Shaping a minibinder against polyphosphate kinase

A glutamate set among aromatic side chains is the most distinctive residue of this site on polyphosphate kinase from Rhodobacterales, offering a negative charge beside a largely nonpolar surface. The structures here were modeled, not measured, so every effect on binding is a prediction.

Target sequence, possibly one domain of the enzyme: MMRLAPLALLLLPSTGLAHPHIFVDASAGLRFDDAGRLEALRIVWLYDGMTTLNLYVQLGLDEDGDGALNEIDLARVAHGETDWPPEYEGDTYLLQGNAKVPLGRPENGTARMIGDRVEVTFDLPLAEPLAVTDGAVLKLYDPTYFYAYSVETVLEPSSLPADCDLSVVPFEPDAADAEAQRQLAALSAEEVPDDPQIGERFADEVRLTCG

Starting binder, 94 residues: DDLSDEEREERKRKARKMIRLFLQSPGNTSILEEYALIFNRDADEEDIEEKFRAINDGEIDVDPDDADDALSEVIVVLEKLKRISARRGLRYYQ

Computed backbone of the complex, before any changes:
């Protein structure tokens, strides 16, 4: 089933670039401690081709000109993508019930090339391990919808506790959502949406239930 | 948001360098296809690669009046993506 919103935005060239502008194919994994509590997330960001080219330009990658990123280049990408200022949350939000679960800072960043696209992987520890008692939902979204995330896979699903199930529920726009996305597509590339949390509305959900 | 002529030319030189680097990598073919889809849907992949090679070799001048409009659009897109990605405030890129 094809996700139409990002493609529809790319197919409306009458205004040039439109929201969203950066496309990330994402994957998510969950790590549990010995007590069966959720202790960390593993996040994978696979960037689109133009965003990858922009990284090459911004970081001066591939200094020897052979088109391949060496270990030094990849380490610079991993560092750059995970060196977050205090207010940046990595477009990653975990909820239990309707309560936001506090997360820490990215750790163990790595990068590699998948074809002509850059992939960045990192861990996000929870501030405290979480006993999943009421269902949890992980969402990846940019609140202001400059970045659009599509959750492609769950990493290592066999690592879940036996009493847990994990599923991806793709965002499926209704008519009102499609209209909102058309209105966002009319914004200039540098305009901020009136609703600075609008990106959550369009997020895929990674749903975890235990017990 | 307005670029001087010198800044615009430096961006073109950087874009040419990155185009050359991507042409040398077997994994970068899909970027050329994406370029064709966005900017020149009628060109096939072989024509696009030959055009990029001609730009890399200096056979085609990168000038808005005489150059391929598609390359100029790539430069504009890259500059916009730089500004958008900078909104995250990632320290290493500052």
């Amino acid at each position: 089933m094809m996700r139409l919103a990002p493609l529809a935005l790319l197919l409306l060239p009458s205004t040039g670039l439109a929201h969203p502008h950066i496309f990330v194919d994402a994957s998510a994994g969950l790590r549990f401690d010995d007590a069966g509590r959720l202790e960390a997330l593993r996040i994978v960001w696979l960037y689109d081709g133009m965003t990858t080219l922009n990284l090459y330009v911004q970081l001066g990658l591939d200094e020897d000109g052979d088109g391949a990123l060496n270990e030094i280049d990849l380490a610079r990408v991993a560092h750059g993508e995970t060196d977050w200022p205090p207010e940046y949350e990595g477009d990653t939000y975990l909820l239990q019930g309707n309560a936001k679960v506090p997360l820490g800072r990215p750790e163990n960043g790595t990068a590699r090339m998948i074809g002509d696209r850059v992939e960045v992987t990192f861990d996000l520890p929870l501030a405290e391990p979480l006993a999943v008692t009421d269902g949890a939902v992980l969402k990846l979204y940019d609140p202001t919808y400059f970045y659009a995330y599509s959750v492609e896979t769950v990493l290592e699903p066999s690592s879940l506790p036996a009493d847990c199930d994990l599923s991806v529920v793709p965002f499926e726009p209704d008519a009102a959502d499609a209209e909102a996305q058309r209105q966002l597509a009319a914004l200039s590339a540098e305009e901020v949406p009136d609703d600075p949390q609008i990106g959550e509305r369009f997020a895929d959900e990674v749903r975890l239930t235990c017990g | 948001d307005d670029l001087s002529d010198e800044e615009r030319e430096e961006r073109k030189r950087k874009a040419r360098k990155m185009i050359r680097l991507f042409l040398q990598s077997p994994g970068n073919t899909s970027i050329l296809e994406e370029y064709a889809l966005i900017f020149n849907r009628d060109a096939d992949e072989e024509d696009i690669e030959e055009k990029f090679r001609a730009i890399n070799d200096g056979e085609i001048d990168v000038d808005p009046d005489d150059a391929d409009d598609a390359l100029s659009e790539v430069i504009v897109v890259l500059e916009k993506l730089k500004r958008i990605s900078a909104r995250r405030g990632l320290r290493y890129y500052q």

That glutamate is target E81. At the start, binder R88 in helix 4 formed a salt bridge with it and hydrogen-bonded to target Y47 and Y147. The binder's tail lay around target G80 and W84, while helices 1 and 4 met the target helix bearing M50 and L53. Each round made changes to the binder in the best design so far.

Round 1 made Q24R+S72E+S85M, and computed binding rose sharply. In helix 4, S85 had only grazed the target, whereas M85 packed against target I22, T51 and L55, as suits a long, flexible nonpolar side chain. In helix 1, R24 turned a faint contact into a hydrogen bond with the target's G65 backbone. Position 72 made no steady contact either way. The pose also shifted, so no single change can claim the gain, and all three were carried forward.

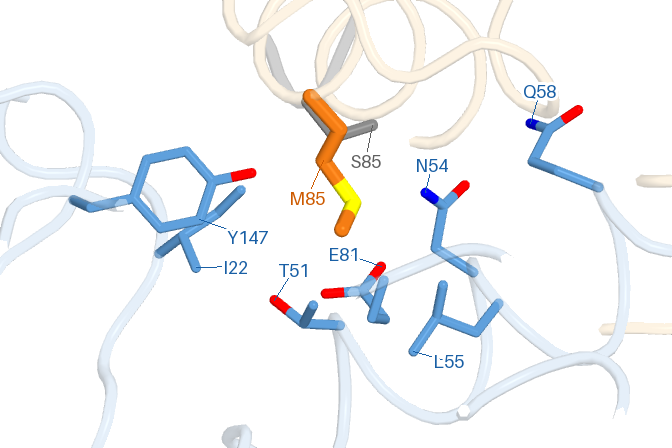
S85M near target I22, T51 and L55, with the old side chain gray, the new one orange and target residues blue. Only one of the repeated predictions is pictured each time, with dashes for its possible hydrogen bonds; the description keeps to bonds found in a majority of the models.

Round 2 tried L21I+E33D+L81R+R91T. Computed binding fell steeply. L81 in helix 4 had packed on target I22 and N54; arginine found a salt bridge with target D48 and new hydrogen bonds, but M85 lost target I22. In the tail, T91 gave up the salt bridge to target D83. The new polar contacts may not have repaid the cost of crowding a charge into this spot.

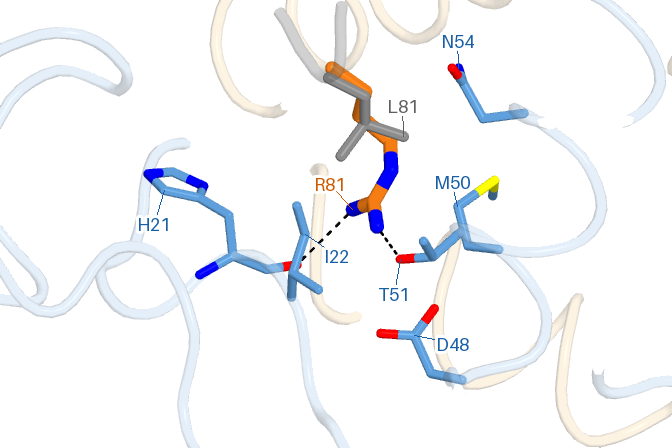
L81R among target H21, I22, D48, M50, T51 and N54.

With L21I+R24H+A36M+Y92H in round 3, computed binding went down. H92 preserved the tyrosine's contacts with target L59, G80 and E81, I21 touched more of the target, and M36 made no steady contact. H24, however, lost the hydrogen bond to target G65, suggesting that arginine's reach was useful there.

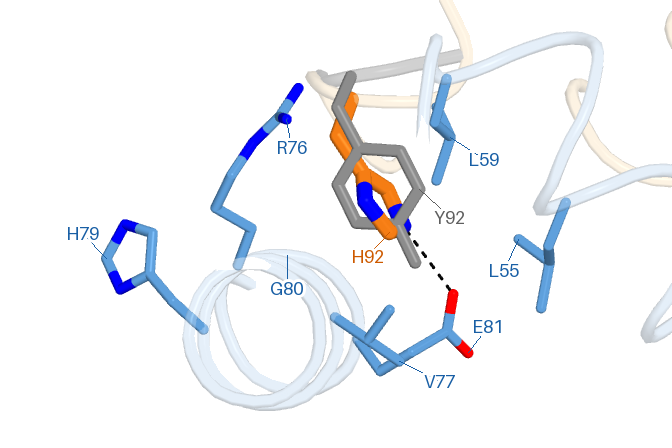
Y92H beside target L59, G80 and E81.

Round 4 introduced L23K+P26Y+E73P+K80V, which raised computed binding greatly. P26 in helix 1 had made no steady contact, while Y26 laid its ring on target L53. In helix 4, V80 packed on target E190, where lysine had touched A189. Positions 23 and 73 stayed off the interface. The pose shifted, bringing binder F22 and L32 onto target M50 and binder M18 onto target V57. Better coverage of this nonpolar helix face is a plausible explanation, and the set joined the best design so far.

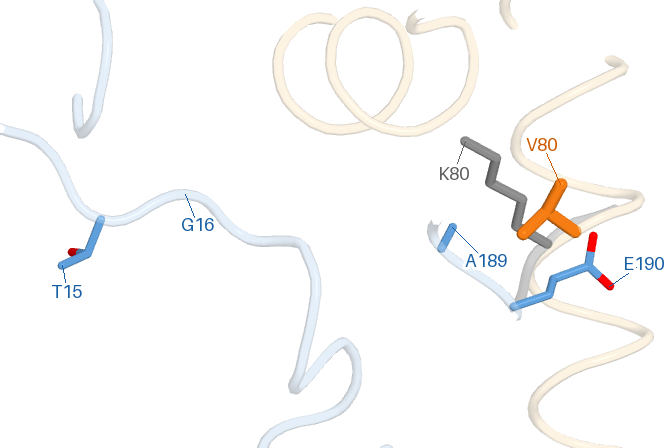
K80V near target A189 and E190.

Round 5 brought E34A+R83M+R91Y+Y92D and a large drop in computed binding. Y91 gained packing on target D83, W84 and P85, but M83 could not keep the salt bridge to target E190. D92 abandoned target L55, L59 and E81 and placed its negative charge near target D83. Repulsion and lost packing probably both contributed as the pose moved.

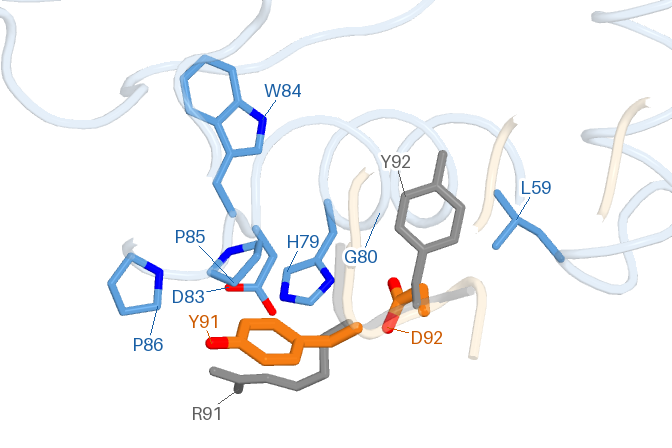
Y92D and R91Y around target H79, G80, D83 and W84.

Computed binding declined with K14W+F39L+R87L+L90N in round 6. W14 touched target V57 just as lysine had, while L39 in helix 2 nearly let go of target H21 and A189. L87 stayed on target F146 without arginine's hydrogen bond to T144. N90 traded packing on target W84 and Y88 for hydrogen bonds, apparently a poor exchange beside aromatic rings, and binder R88 lost its salt bridge.

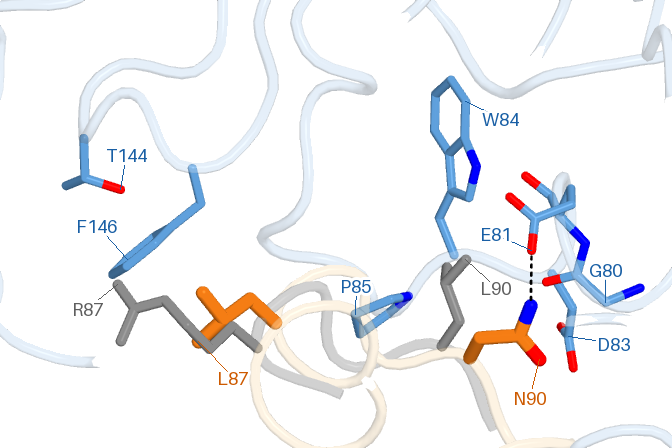
L90N and R87L with target G80, E81, W84, T144 and F146.

Round 7 tested S25F+I84V+L90F, and computed binding went far down. F25 spread over target T52, L53, Y56 and D116, F90 added target P85 to leucine's contacts, and V84 retained target H21 and F146. These contacts do not explain the fall, though the larger rings may have unsettled helix 1, which lost packing on target M50 and V57.

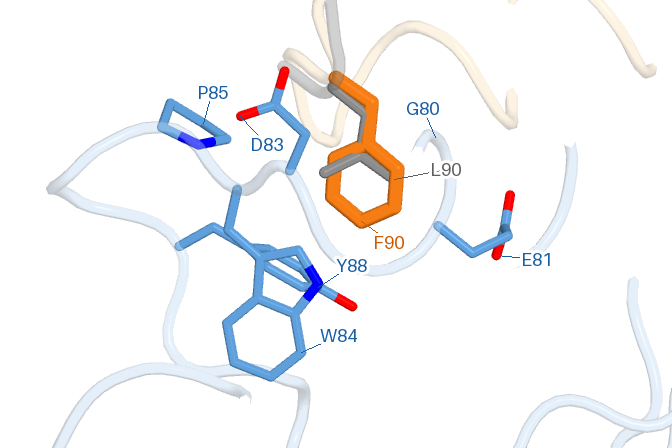
L90F against target E81, W84, P85 and Y88.

After F22L+I38V+R41Q in round 8, computed binding was about the same. L22 kept target L53 but not M50, and V38 in helix 2 slipped off target L17 and A18. In the following loop, Q41 rested on target S188 in place of arginine's hydrogen bonds to the A186 and L187 backbone. The lost contacts seemed dispensable, but the changes were not kept.

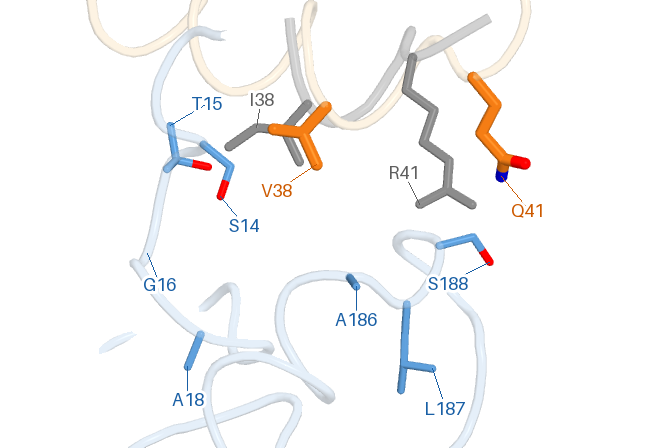
R41Q and I38V near target A18, A186, L187 and S188.

Round 9 applied L81D+R83L+R87M+R88L to helix 4. Computed binding dropped heavily, and the model could not place the binder reliably. The arginines had supplied salt bridges to target E190 and E81 and hydrogen bonds to target T144 and the tyrosines, which nonpolar replacements cannot make. Aspartate also put a charge where leucine had packed on target M50.

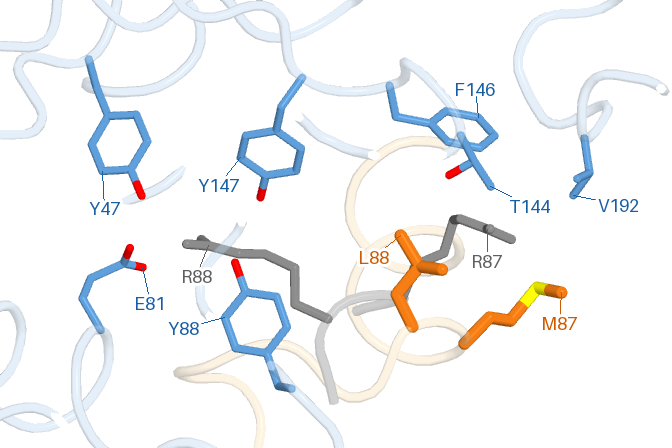
R88L and R87M laid onto the earlier design's pose, near target Y47, E81, F146 and Y147.

In round 10, R20N+R24P+R88E sent computed binding far down, again leaving the binding position uncertain. In the earlier pose, glutamate at 88 would face the like charge of target E81. Proline at 24 could not reproduce arginine's hydrogen bonds to target G65 and D66, and might distort helix 1.

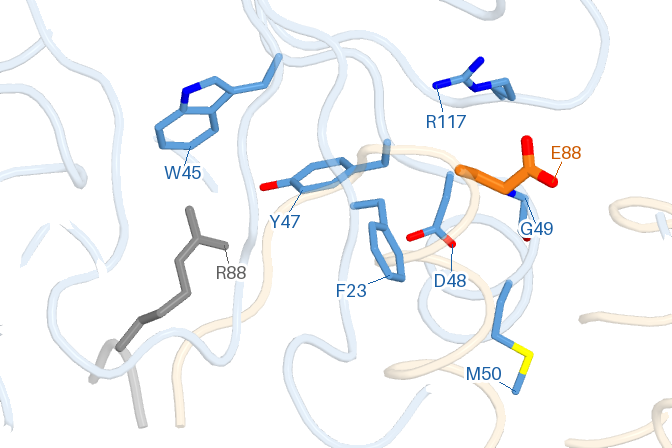
R88E laid onto the earlier design's pose, with target F23, W45 and Y47 among the residues drawn.

Round 11 made F22I+L81H+K82S, leaving computed binding essentially level. H81 still packed on target M50 and added hydrogen bonds to target T51 and N54, so a neutral polar ring appeared acceptable here. S82 touched target Q58 as lysine had, and I22 kept target L53 while losing M50. The best design so far stayed unchanged.

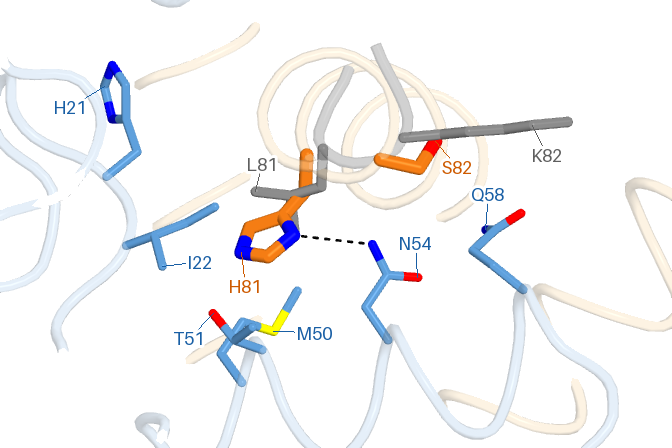
L81H and K82S beside target M50, T51, N54 and Q58.

E34A+Y35N+R88K followed in round 12, with a steep fall in computed binding. K88 kept the positive charge and a hydrogen bond to target Y47, yet lost the salt bridge to target E81 and the hydrogen bonds to target Y88 and Y147. Arginine's broad, flat tip probably reaches partners that lysine cannot bridge. However, N35 in helix 2 also lost tyrosine's hold on target H21 and M50, and the pose shifted.

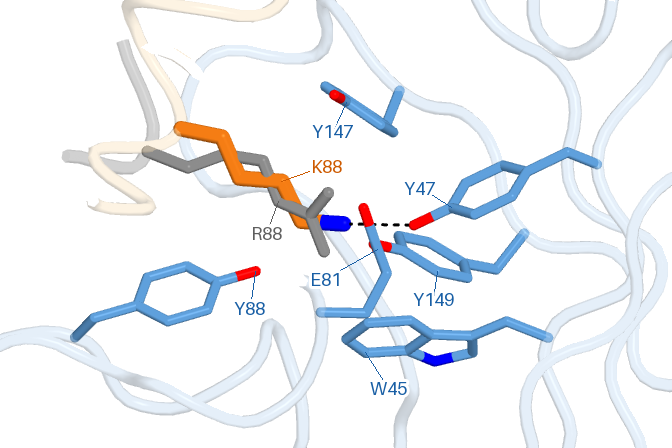
R88K among target W45, Y47, E81, Y88 and Y147.

Round 13 combined F39L+M85Q+Y92T, and computed binding decreased greatly. Q85 hydrogen-bonded to target N54 and Q58 instead of packing on target I22, T51 and L55. T92 touched only target G80, and L39 lost target H21. Each replacement surrendered nonpolar contact, for which the new hydrogen bonds apparently did not compensate.

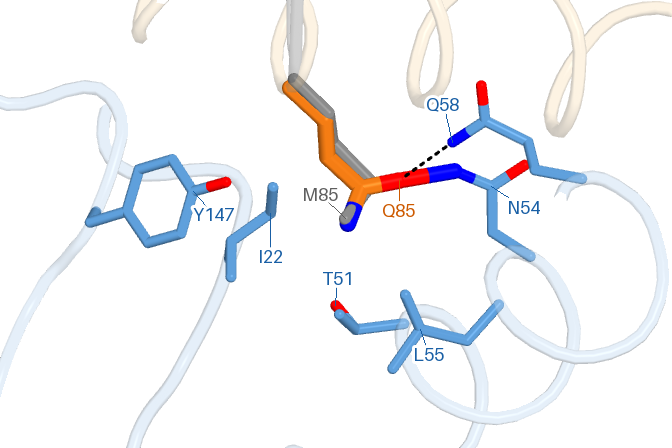
M85Q near target I22, T51, N54, L55 and Q58.

Computed binding sank a long way with M18L+E33L+V80K+Y92P in round 14. M18 in helix 1 had spanned target M50, L53, N54 and V57, whereas the shorter, branched leucine only brushed that surface. K80 loosened from target E190. P92 kept target L59 and G80 but lost L55 and the hydrogen bond to E81, again pointing to a need for a longer, hydrogen-bonding ring.

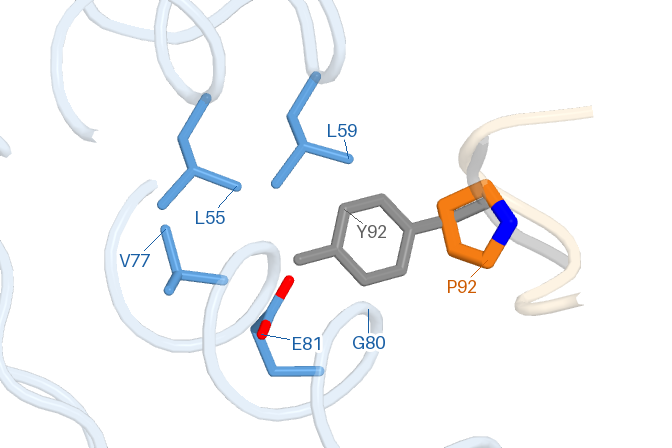
Y92P beside target L55, L59, G80 and E81.

Round 15 tried F39A+L81I+K82R+I84L, which lowered computed binding. R82 and L84 kept their predecessors' contacts, with L84 adding target E190. But A39 left target H21 and A189, and I81 lost target M50, as did binder M18 and L32. Thinner packing around that methionine may explain the decline.

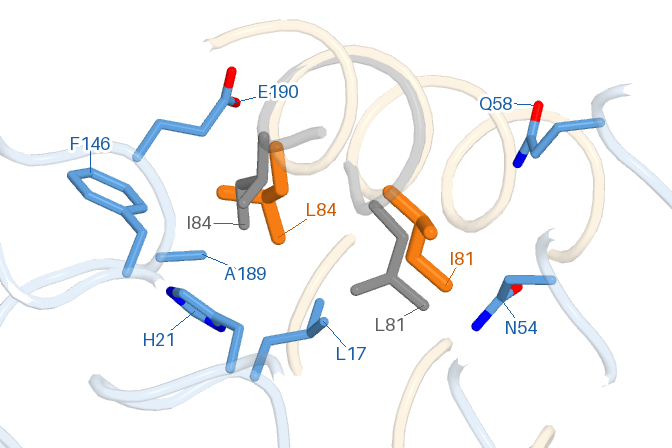
I84L and L81I with target H21, N54, F146 and E190.

With F39L+R41E+R88V+R91K in round 16, computed binding went down sharply. V88 still touched target Y88 and Y147 but made none of arginine's polar bonds, suggesting that packing alone was insufficient. E41 lost the target backbone, L39 moved to target T15, and position 91 remained marginal.

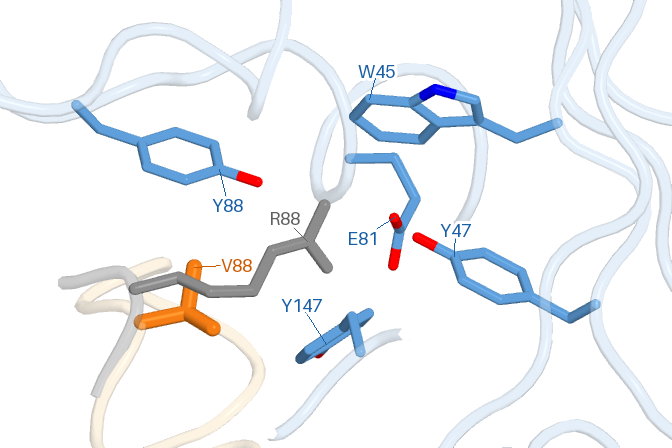
R88V among target W45, Y47, E81, Y88 and Y147.

The best design overall came from round 4 and carried Q24R+S72E+S85M together with L23K+P26Y+E73P+K80V. Its computed binding was far above that of the start, and its interface was modeled with confidence.

Final sequence: DDLSDEEREERKRKARKMIRLFKRSYGNTSILEEYALIFNRDADEEDIEEKFRAINDGEIDVDPDDADDALEPVIVVLEVLKRIMARRGLRYYQ

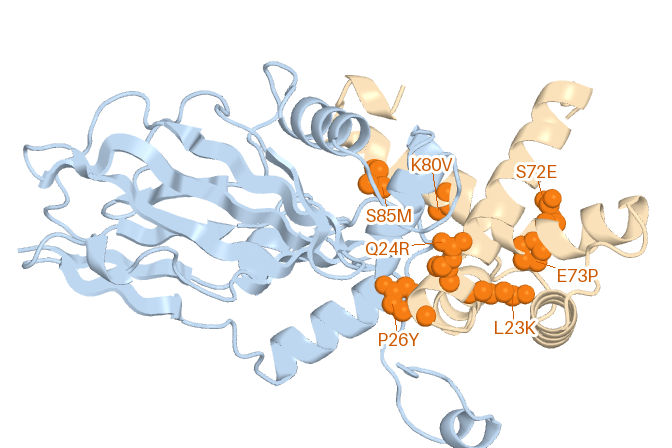
The final complex, with the target pale blue, the binder pale orange and side chains that differ from the start as orange spheres.

For this target, the predictions favor arginine at binder position 88, pairing with target E81 and hydrogen-bonding to the surrounding tyrosines. They favor methionine at 85 against target I22, T51 and L55, leucine at 90 against target W84 and Y88, and tyrosine at 92 between target L55, L59 and E81. The target's M50, L53 and V57 face appears to want broad nonpolar cover, supplied by binder M18, Y26 and L32. Aromatic rings at binder 35 and 39 suit target H21, and arginines at 24, 83 and 87 reach polar partners at the edges. Binder positions 22 and 82 seem more forgiving, and 81 accepted leucine or histidine.

The predictions argue against replacing binder R88, even with lysine, against a charge at 81, and against a small or acidic residue at 92. They also disfavor trading nonpolar packing for hydrogen bonds at 85 and 90, or assuming that extra bulk will help. Because the changes always came in groups, each preference for a single position remains an inference.